Scientist: The target is the regulatory protein RecX from Erythrobacteraceae: MRKIRERGVAEGEELDPAAVVERLIELKYVDDEAYAMSKAGGLLRKGYGARRVEQALRADGIDEGLRGDLTPSEVETRRAVILLARKRRFGPFGDALPDGLEGHKKREKQIAAIVRAGHGFDAARTVVEANSEEELDEWLIDAQEAER

The starting design is a 70-residue minibinder: DDDEELLELLEYLFESAEYFYEYIELALESGKGNGEAVIREIEKMIEYFAKRYSEPIKDIIKLLEKMLKQ

Predicted complex (target, then binder):
Amino acid sequence: MRKIRERGVAEGEELDPAAVVERLIELKYVDDEAYAMSKAGGLLRKGYGARRVEQALRADGIDEGLRGDLTPSEVETRRAVILLARKRRFGPFGDALPDGLEGHKKREKQIAAIVRAGHGFDAARTVVEANSEEELDEWLIDAQEAER
Amino acid sequence: DDDEELLELLEYLFESAEYFYEYIELALESGKGNGEAVIREIEKMIEYFAKRYSEPIKDIIKLLEKMLKQ
Repeated sequence: MRKIRERGVAEGEELDPAAVVERLIELKYVDDEAYAMSKAGGLLRKGYGARRVEQALRADGIDEGLRGDLTPSEVETRRAVILLARKRRFGPFGDALPDGLEGHKKREKQIAAIVRAGHGFDAARTVVEANSEEELDEWLIDAQEAER
Repeated sequence: DDDEELLELLEYLFESAEYFYEYIELALESGKGNGEAVIREIEKMIEYFAKRYSEPIKDIIKLLEKMLKQ
């Protein structure tokens, strides 16, 4: 069949304003989803947490429903916070901290930096207070197994 | 000296309390729609800070007792 027939030359059907508007809305939503997924992934790969992802998408005008769908999983969150700690040399990725008040101050500053990057307190404390990198690898594996 | 040590311990407690307050605010803000998870997070925070405060408080008490003997 020729291109003229494939276009459907029936008056108004291919140019129905309501159908065109619905199609444009659908294409706009698909574009927003692709953008938001890419941005969320980029922030997680930089070590930001779920709160920072939510804030960034909201600032870009992504609607609440799509933001909810893109909330990082527990696995994605644990991977991101471990990456942040590795990059910043926090917890087991840095030098041993002294005992006593000086060590407490430094650990609490590391926890605060992680929380301010968008991670939860428990995740931040877990990473900073881990005794070894292996302990954090196991922590990540626990989340992966729980999702199965 | 003893005065400086006392002030350093108190300053640590105030700074730690400011972090604690900030984390509570963030948990309450982030936890809309999942009240049980927010409560459990706050419980873990309380346990952590209670444990961390006990030792500096004991040190403050010992320091004040030492200063009274002077």

Where do they meet?

Colleague: Two binder helices cover a mostly helical site, where RecX's nonpolar Ile111, Ala112, Val115 and Phe121 lie among charged residues such as Arg51, Glu108, Arg116 and Asp122. Arg51 and all residues numbered above 100 are the target's; the others we discuss are the binder's. Every structure and binding effect here is predicted, not measured. Each step is compared with the baseline, the best design so far.

Scientist: What does Glu22Val/Glu41Tyr/Met45Val/Arg52Glu do?

Colleague: It is predicted to weaken binding greatly. In the baseline, Glu22 and Arg52 form salt bridges with RecX's Arg116 and Glu129, while Glu41 hydrogen-bonds to the Phe121 backbone and Met45 rests against that residue. Losing both charge pairs may hurt, but the variant cannot be placed reliably, and no mutation can be singled out.

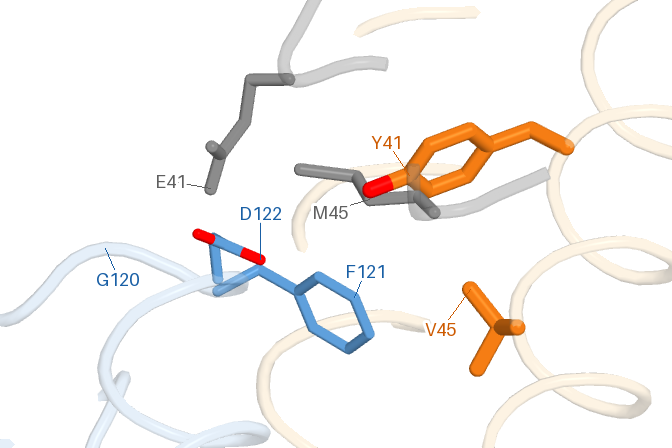
Glu41Tyr and Met45Val overlaid on the baseline pose near target Phe121, with old side chains gray, new ones orange and target residues blue. Here and below, any dashes link polar atoms that lie close in one sampled model; the description keeps to bonds found in a majority of the models.

Scientist: And Glu41Asp/Phe49Leu?

Colleague: The modelled interface deteriorates sharply, leaving no dependable pose. Both second-helix positions originally contact RecX's Phe121. Aspartate may be too short to reach its backbone, and leucine gives up aromatic packing.

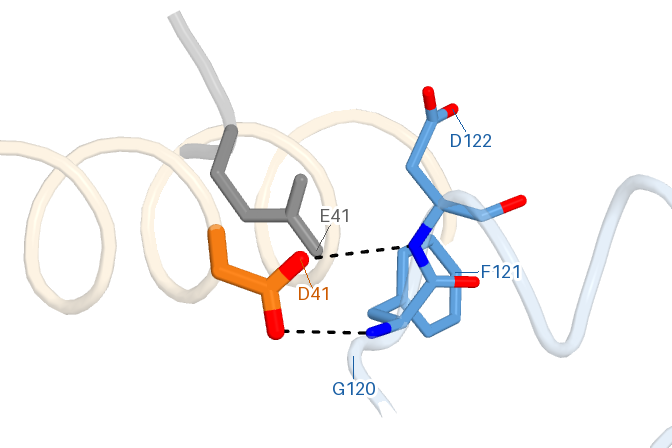
Glu41Asp beside target Gly120, Phe121 and Asp122.

Scientist: What about Tyr23Trp/Tyr48Arg?

Colleague: That is computed to be very unfavorable. Tyr23, on the first helix, covers the nonpolar patch, while Tyr48 lies against target Phe121 and Arg125 and hydrogen-bonds to Glu129. The new arrangement is uncertain, but tryptophan could crowd the patch and arginine could repel Arg125.

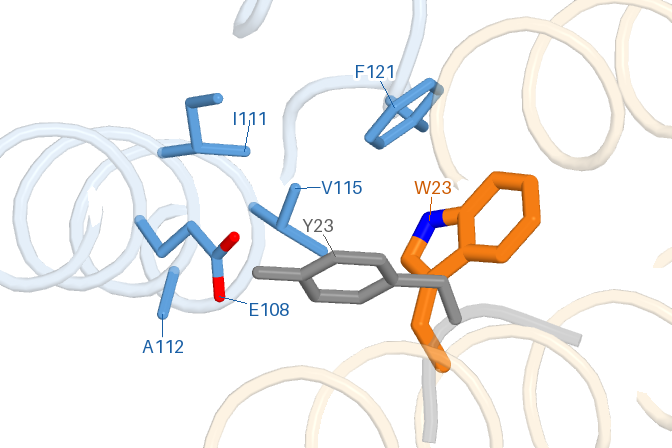
Tyr23Trp overlaid on the baseline pose near target Ile111, Ala112, Val115 and Phe121.

Scientist: And Tyr23Trp/Leu26Met?

Colleague: Predicted binding again weakens greatly. Tryptophan removes the hydroxyl that Tyr23 offers the target's Ala112 backbone, and methionine replaces a leucine touching target Arg51. No reliable pose emerges. Tryptophan is the shared suspect, though it never appears alone.

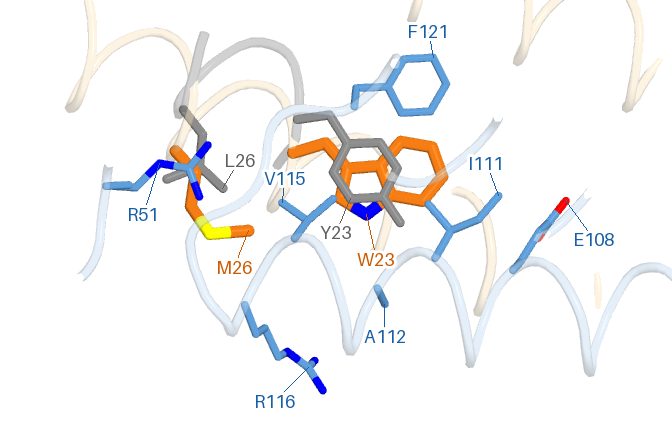
Tyr23Trp and Leu26Met near target Arg51, Ala112, Val115 and Phe121.

Scientist: How does Tyr12Phe/Arg52Met fare?

Colleague: It is computed to be about neutral, so the baseline stays. Phe12 keeps the packing against target Leu101, His104, Lys105 and Glu108 without the hydrogen bond to Glu108. Met52 touches Glu108, and both bonds to Glu129 disappear. Removing a positive charge near target Arg107 may offset those losses.

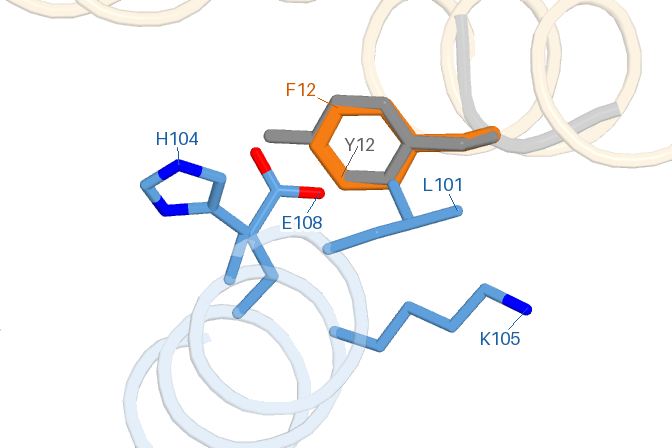
Tyr12Phe among target Leu101, His104, Lys105 and Glu108.

Scientist: And Tyr12Phe/Glu41Gln?

Colleague: The modelled interface deteriorates severely, with no trustworthy placement. Phe12 is tolerated in the previous pairing, so suspicion falls on neutralizing Glu41 beside the target's Phe121 backbone, though this step does not isolate that.

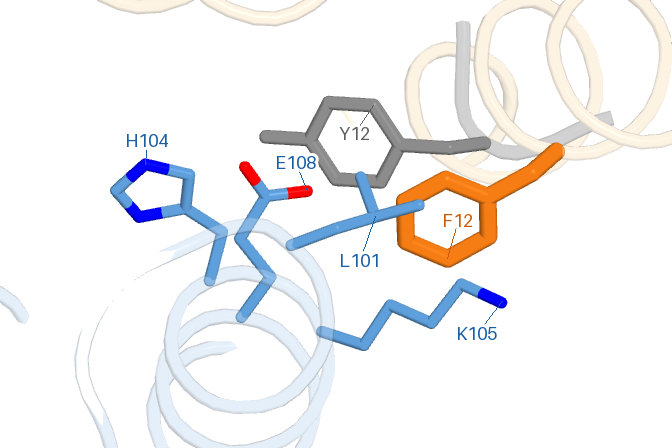
Tyr12Phe overlaid on the baseline pose near target Leu101, His104, Lys105 and Glu108.

Scientist: What comes of Tyr23Met/Glu41Ile/Met45Thr/Tyr48Met?

Colleague: It is computed to be highly unfavorable, and the binder finds no settled position. All four original residues contact RecX's Phe121, so removing two rings and the carboxylate may dismantle the enclosure around it.

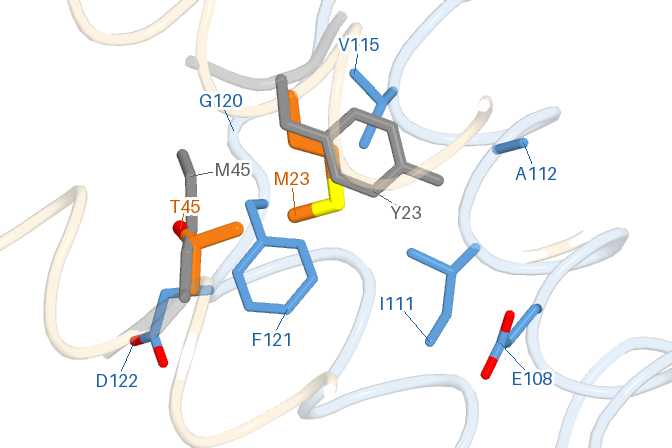
Tyr23Met and Met45Thr overlaid on the baseline pose near target Ile111, Val115 and Phe121.

Scientist: What does Glu8Asp do alone?

Colleague: It is predicted to weaken binding greatly, leaving the pose unresolved. Glu8 only grazes target Leu101, so the contacts do not explain this. Aspartate's poorer fit in helices is one possibility.

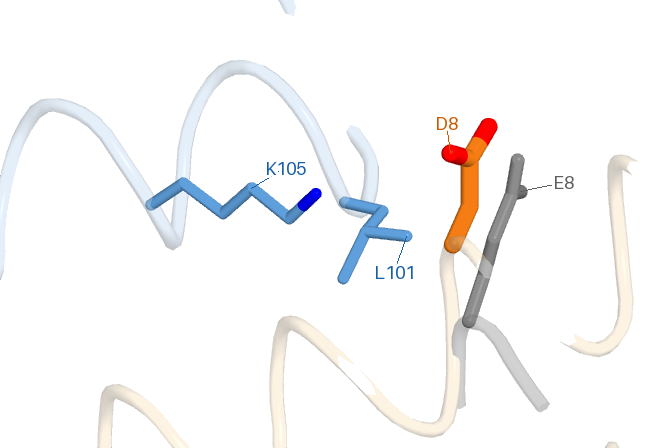
Glu8Asp near target Leu101 and Lys105.

Scientist: And Lys44Ser?

Colleague: That is predicted to strengthen binding, and Ser44 joins the baseline. On the second helix, lysine's salt bridge to target Asp122 gives way to a hydrogen bond, while Tyr48 loses its bond to Glu129. A short side chain may engage Asp122 at less cost than immobilizing a flexible lysine.

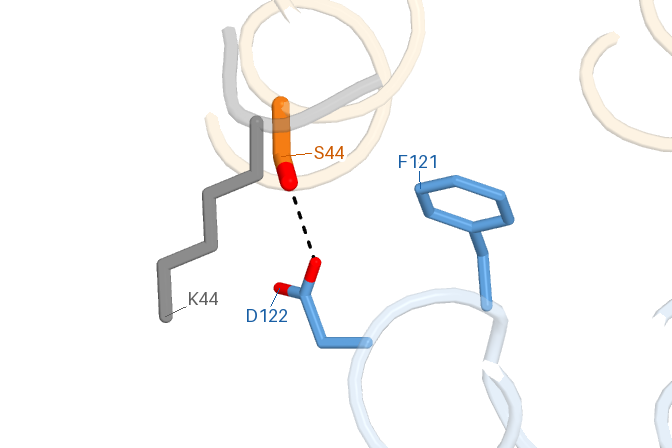
Lys44Ser beside target Phe121 and Asp122.

Scientist: How about Phe49His?

Colleague: Predicted binding is essentially unchanged, so Phe49 stays. Histidine still touches target Phe121 and adds a hydrogen bond to Glu108, but Tyr12 loses its hold on Glu108. That loss may cancel the gains, which include bonds from Ser44 to target Arg125 and Tyr48 to Glu129.

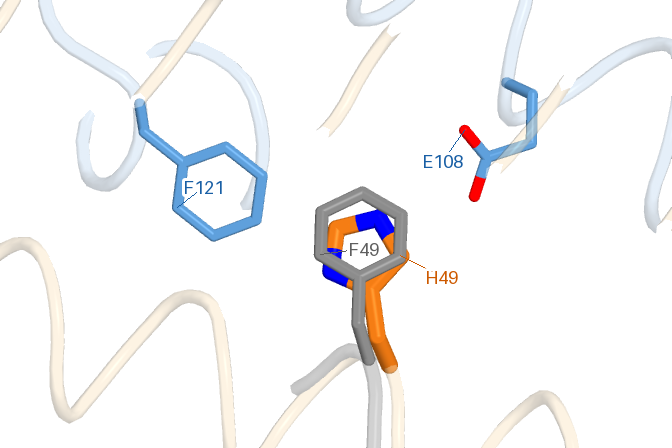
Phe49His with target Glu108 and Phe121.

Scientist: And Tyr12Asp/Glu22Gln?

Colleague: The modelled interface deteriorates. Asp12 still touches target Leu101 and Lys105 but no longer His104 or Glu108, and Gln22 gives up the salt bridge to Arg116. Arg52 now pairs with Glu108, apparently too little to replace the lost ring and charge pair.

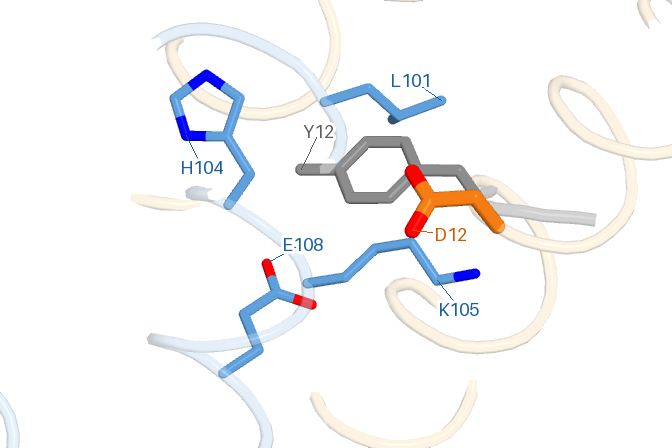
Tyr12Asp among target Leu101, His104, Lys105 and Glu108.

Scientist: What does Glu11Pro/Tyr23Leu/Glu41Ala/Ser44Asn do?

Colleague: It is computed to be strongly unfavorable, with no credible pose. Glu11 has no lasting target contact, but proline could disrupt the first helix. Alanine also removes the carboxylate bonded to RecX's Phe121 backbone. Neither effect can be separated from those of Leu23 and Asn44.

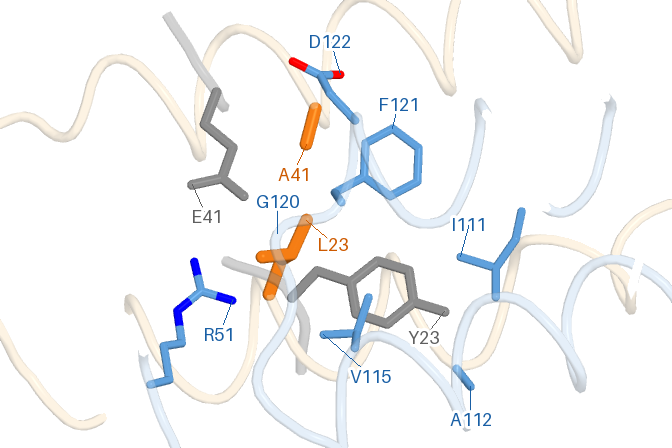
Tyr23Leu and Glu41Ala overlaid on the baseline pose near target Arg51, Val115 and Phe121.

Scientist: And Tyr23Asn?

Colleague: The modelled interface holds roughly level, and Tyr23 stays. Asparagine only brushes the nonpolar patch and loses the bond to target Ala112. Leu26 settles against Val115 and Arg116, and Tyr48 regains its bond to Glu129, which may compensate.

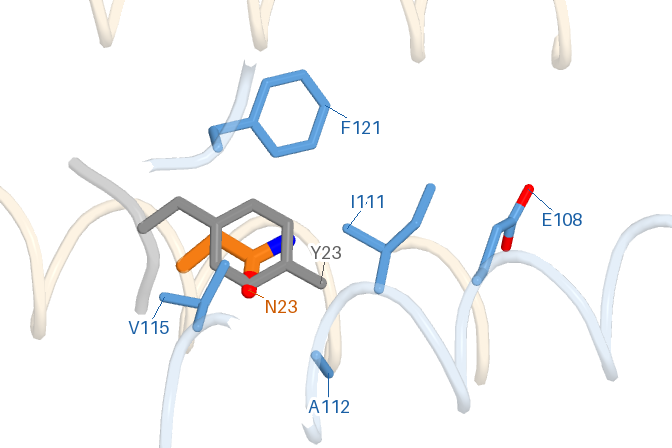
Tyr23Asn facing target Ile111, Ala112, Val115 and Phe121.

Scientist: What about Tyr19Phe/Tyr23Phe/Ala27Gly/Arg52Phe?

Colleague: Binding is predicted to weaken drastically, and the placement is uncertain. Tyr19 lies along target Glu108, Lys109 and Ala112, while Tyr23 and Arg52 make hydrogen bonds to Ala112 and His104 that phenylalanine side chains cannot. Glycine might also loosen the first helix.

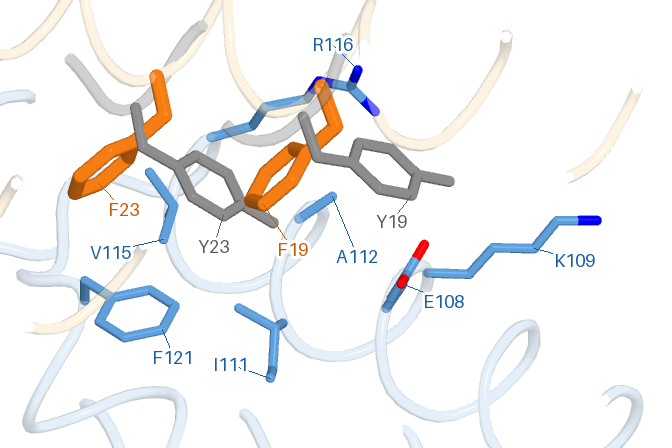
Tyr23Phe and Tyr19Phe near target Glu108, Lys109, Ala112 and Phe121.

Scientist: And Ser16Lys/Glu22Tyr?

Colleague: That is computed to be very unfavorable, leaving no dependable arrangement. Ser16 hydrogen-bonds to target Glu108, where lysine may be too bulky despite its complementary charge. Tyrosine cannot keep Glu22's salt bridge to Arg116, so either mutation could be responsible.

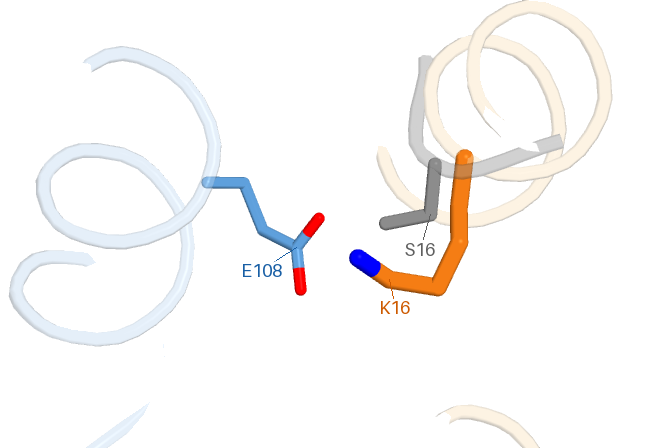
Ser16Lys beside target Glu108.

Scientist: How does Met45Ile/Pro56Ala fare?

Colleague: The modelled interface improves, and both enter the baseline. Ile45 keeps the contact with target Phe121, although Phe49 loses it. Leu9 gains Leu101, Tyr48 bonds to Glu108, and Arg52 no longer sits near positive Arg107. Position 56 has no lasting target contact, but replacing proline may regularize the second helix. The credit cannot be divided.

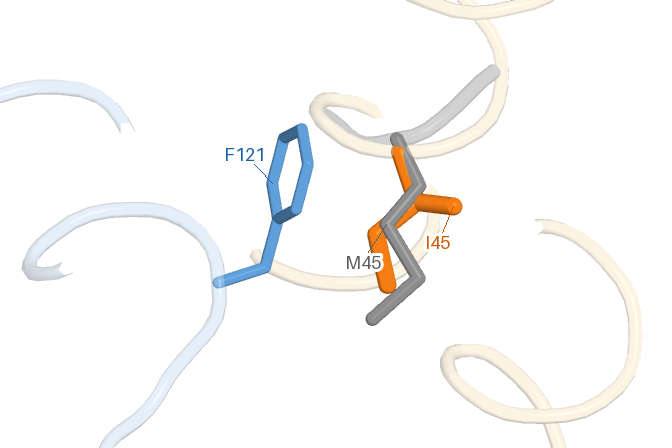
Met45Ile against target Phe121.

Scientist: And Asp1Ser/Phe14Glu/Tyr23Leu/Tyr48Phe?

Colleague: It is predicted to strengthen binding, and all four carry forward. Leu23 covers target Ala112, Val115 and Phe121 without the backbone bond, while Phe48 trades Glu108 for Ile111, keeping Phe121 and Arg125. Leu26 shifts from Arg51 to Val115 and Arg116. Nonpolar side chains may suit this patch better, though positions 1 and 14, without lasting target contacts, could contribute indirectly. Leu23's earlier poor result therefore probably reflects its companions.

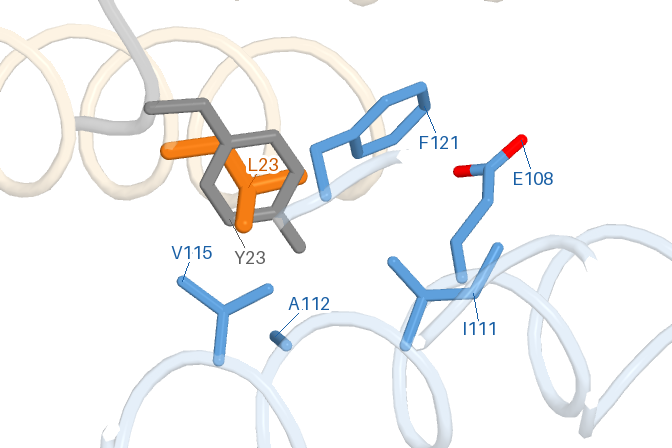
Tyr23Leu facing target Ile111, Ala112, Val115 and Phe121.

Scientist: Which design is best overall?

Colleague: This baseline, carrying Asp1Ser/Phe14Glu/Tyr23Leu/Lys44Ser/Met45Ile/Tyr48Phe/Pro56Ala, has a confidently modelled interface and is computed to be far more favorable than the start: SDDEELLELLEYLEESAEYFYELIELALESGKGNGEAVIREIESIIEFFAKRYSEAIKDIIKLLEKMLKQ

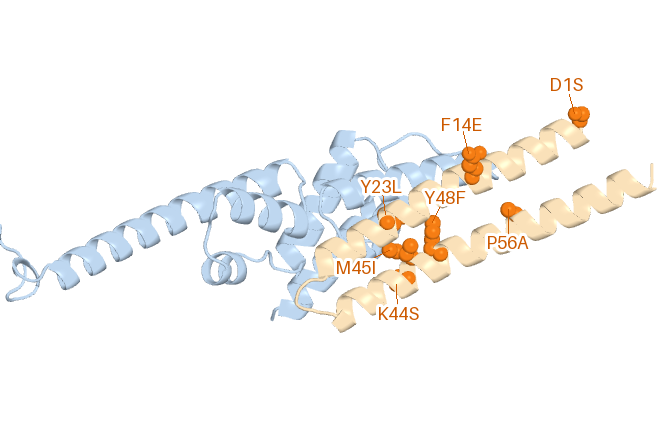
The final complex, with the target pale blue, the binder pale orange and side chains that differ from the start as orange spheres.

Scientist: So what does RecX want from a binder?

Colleague: The predictions favor nonpolar side chains around target Phe121 and Val115, supplied by Leu23, Leu26, Ile45 and Phe48. Nearby, they favor rings at 12 and 19 along the helix bearing Glu108, with small serines at 16 and 44 bonding to Glu108 and Asp122. Complementary charges complete the final model: Glu22 meets target Arg116, Arg52 meets Glu108, and Glu41 meets Arg51 and the Phe121 backbone. Arg52 looks replaceable, but every step changing Glu22 or Glu41 fares worse, though always alongside other mutations. The predictions also argue against aspartate at 8 and, less directly, against tryptophan at 23, lysine at 16, losing the ring at 12, and proline or glycine within the helices.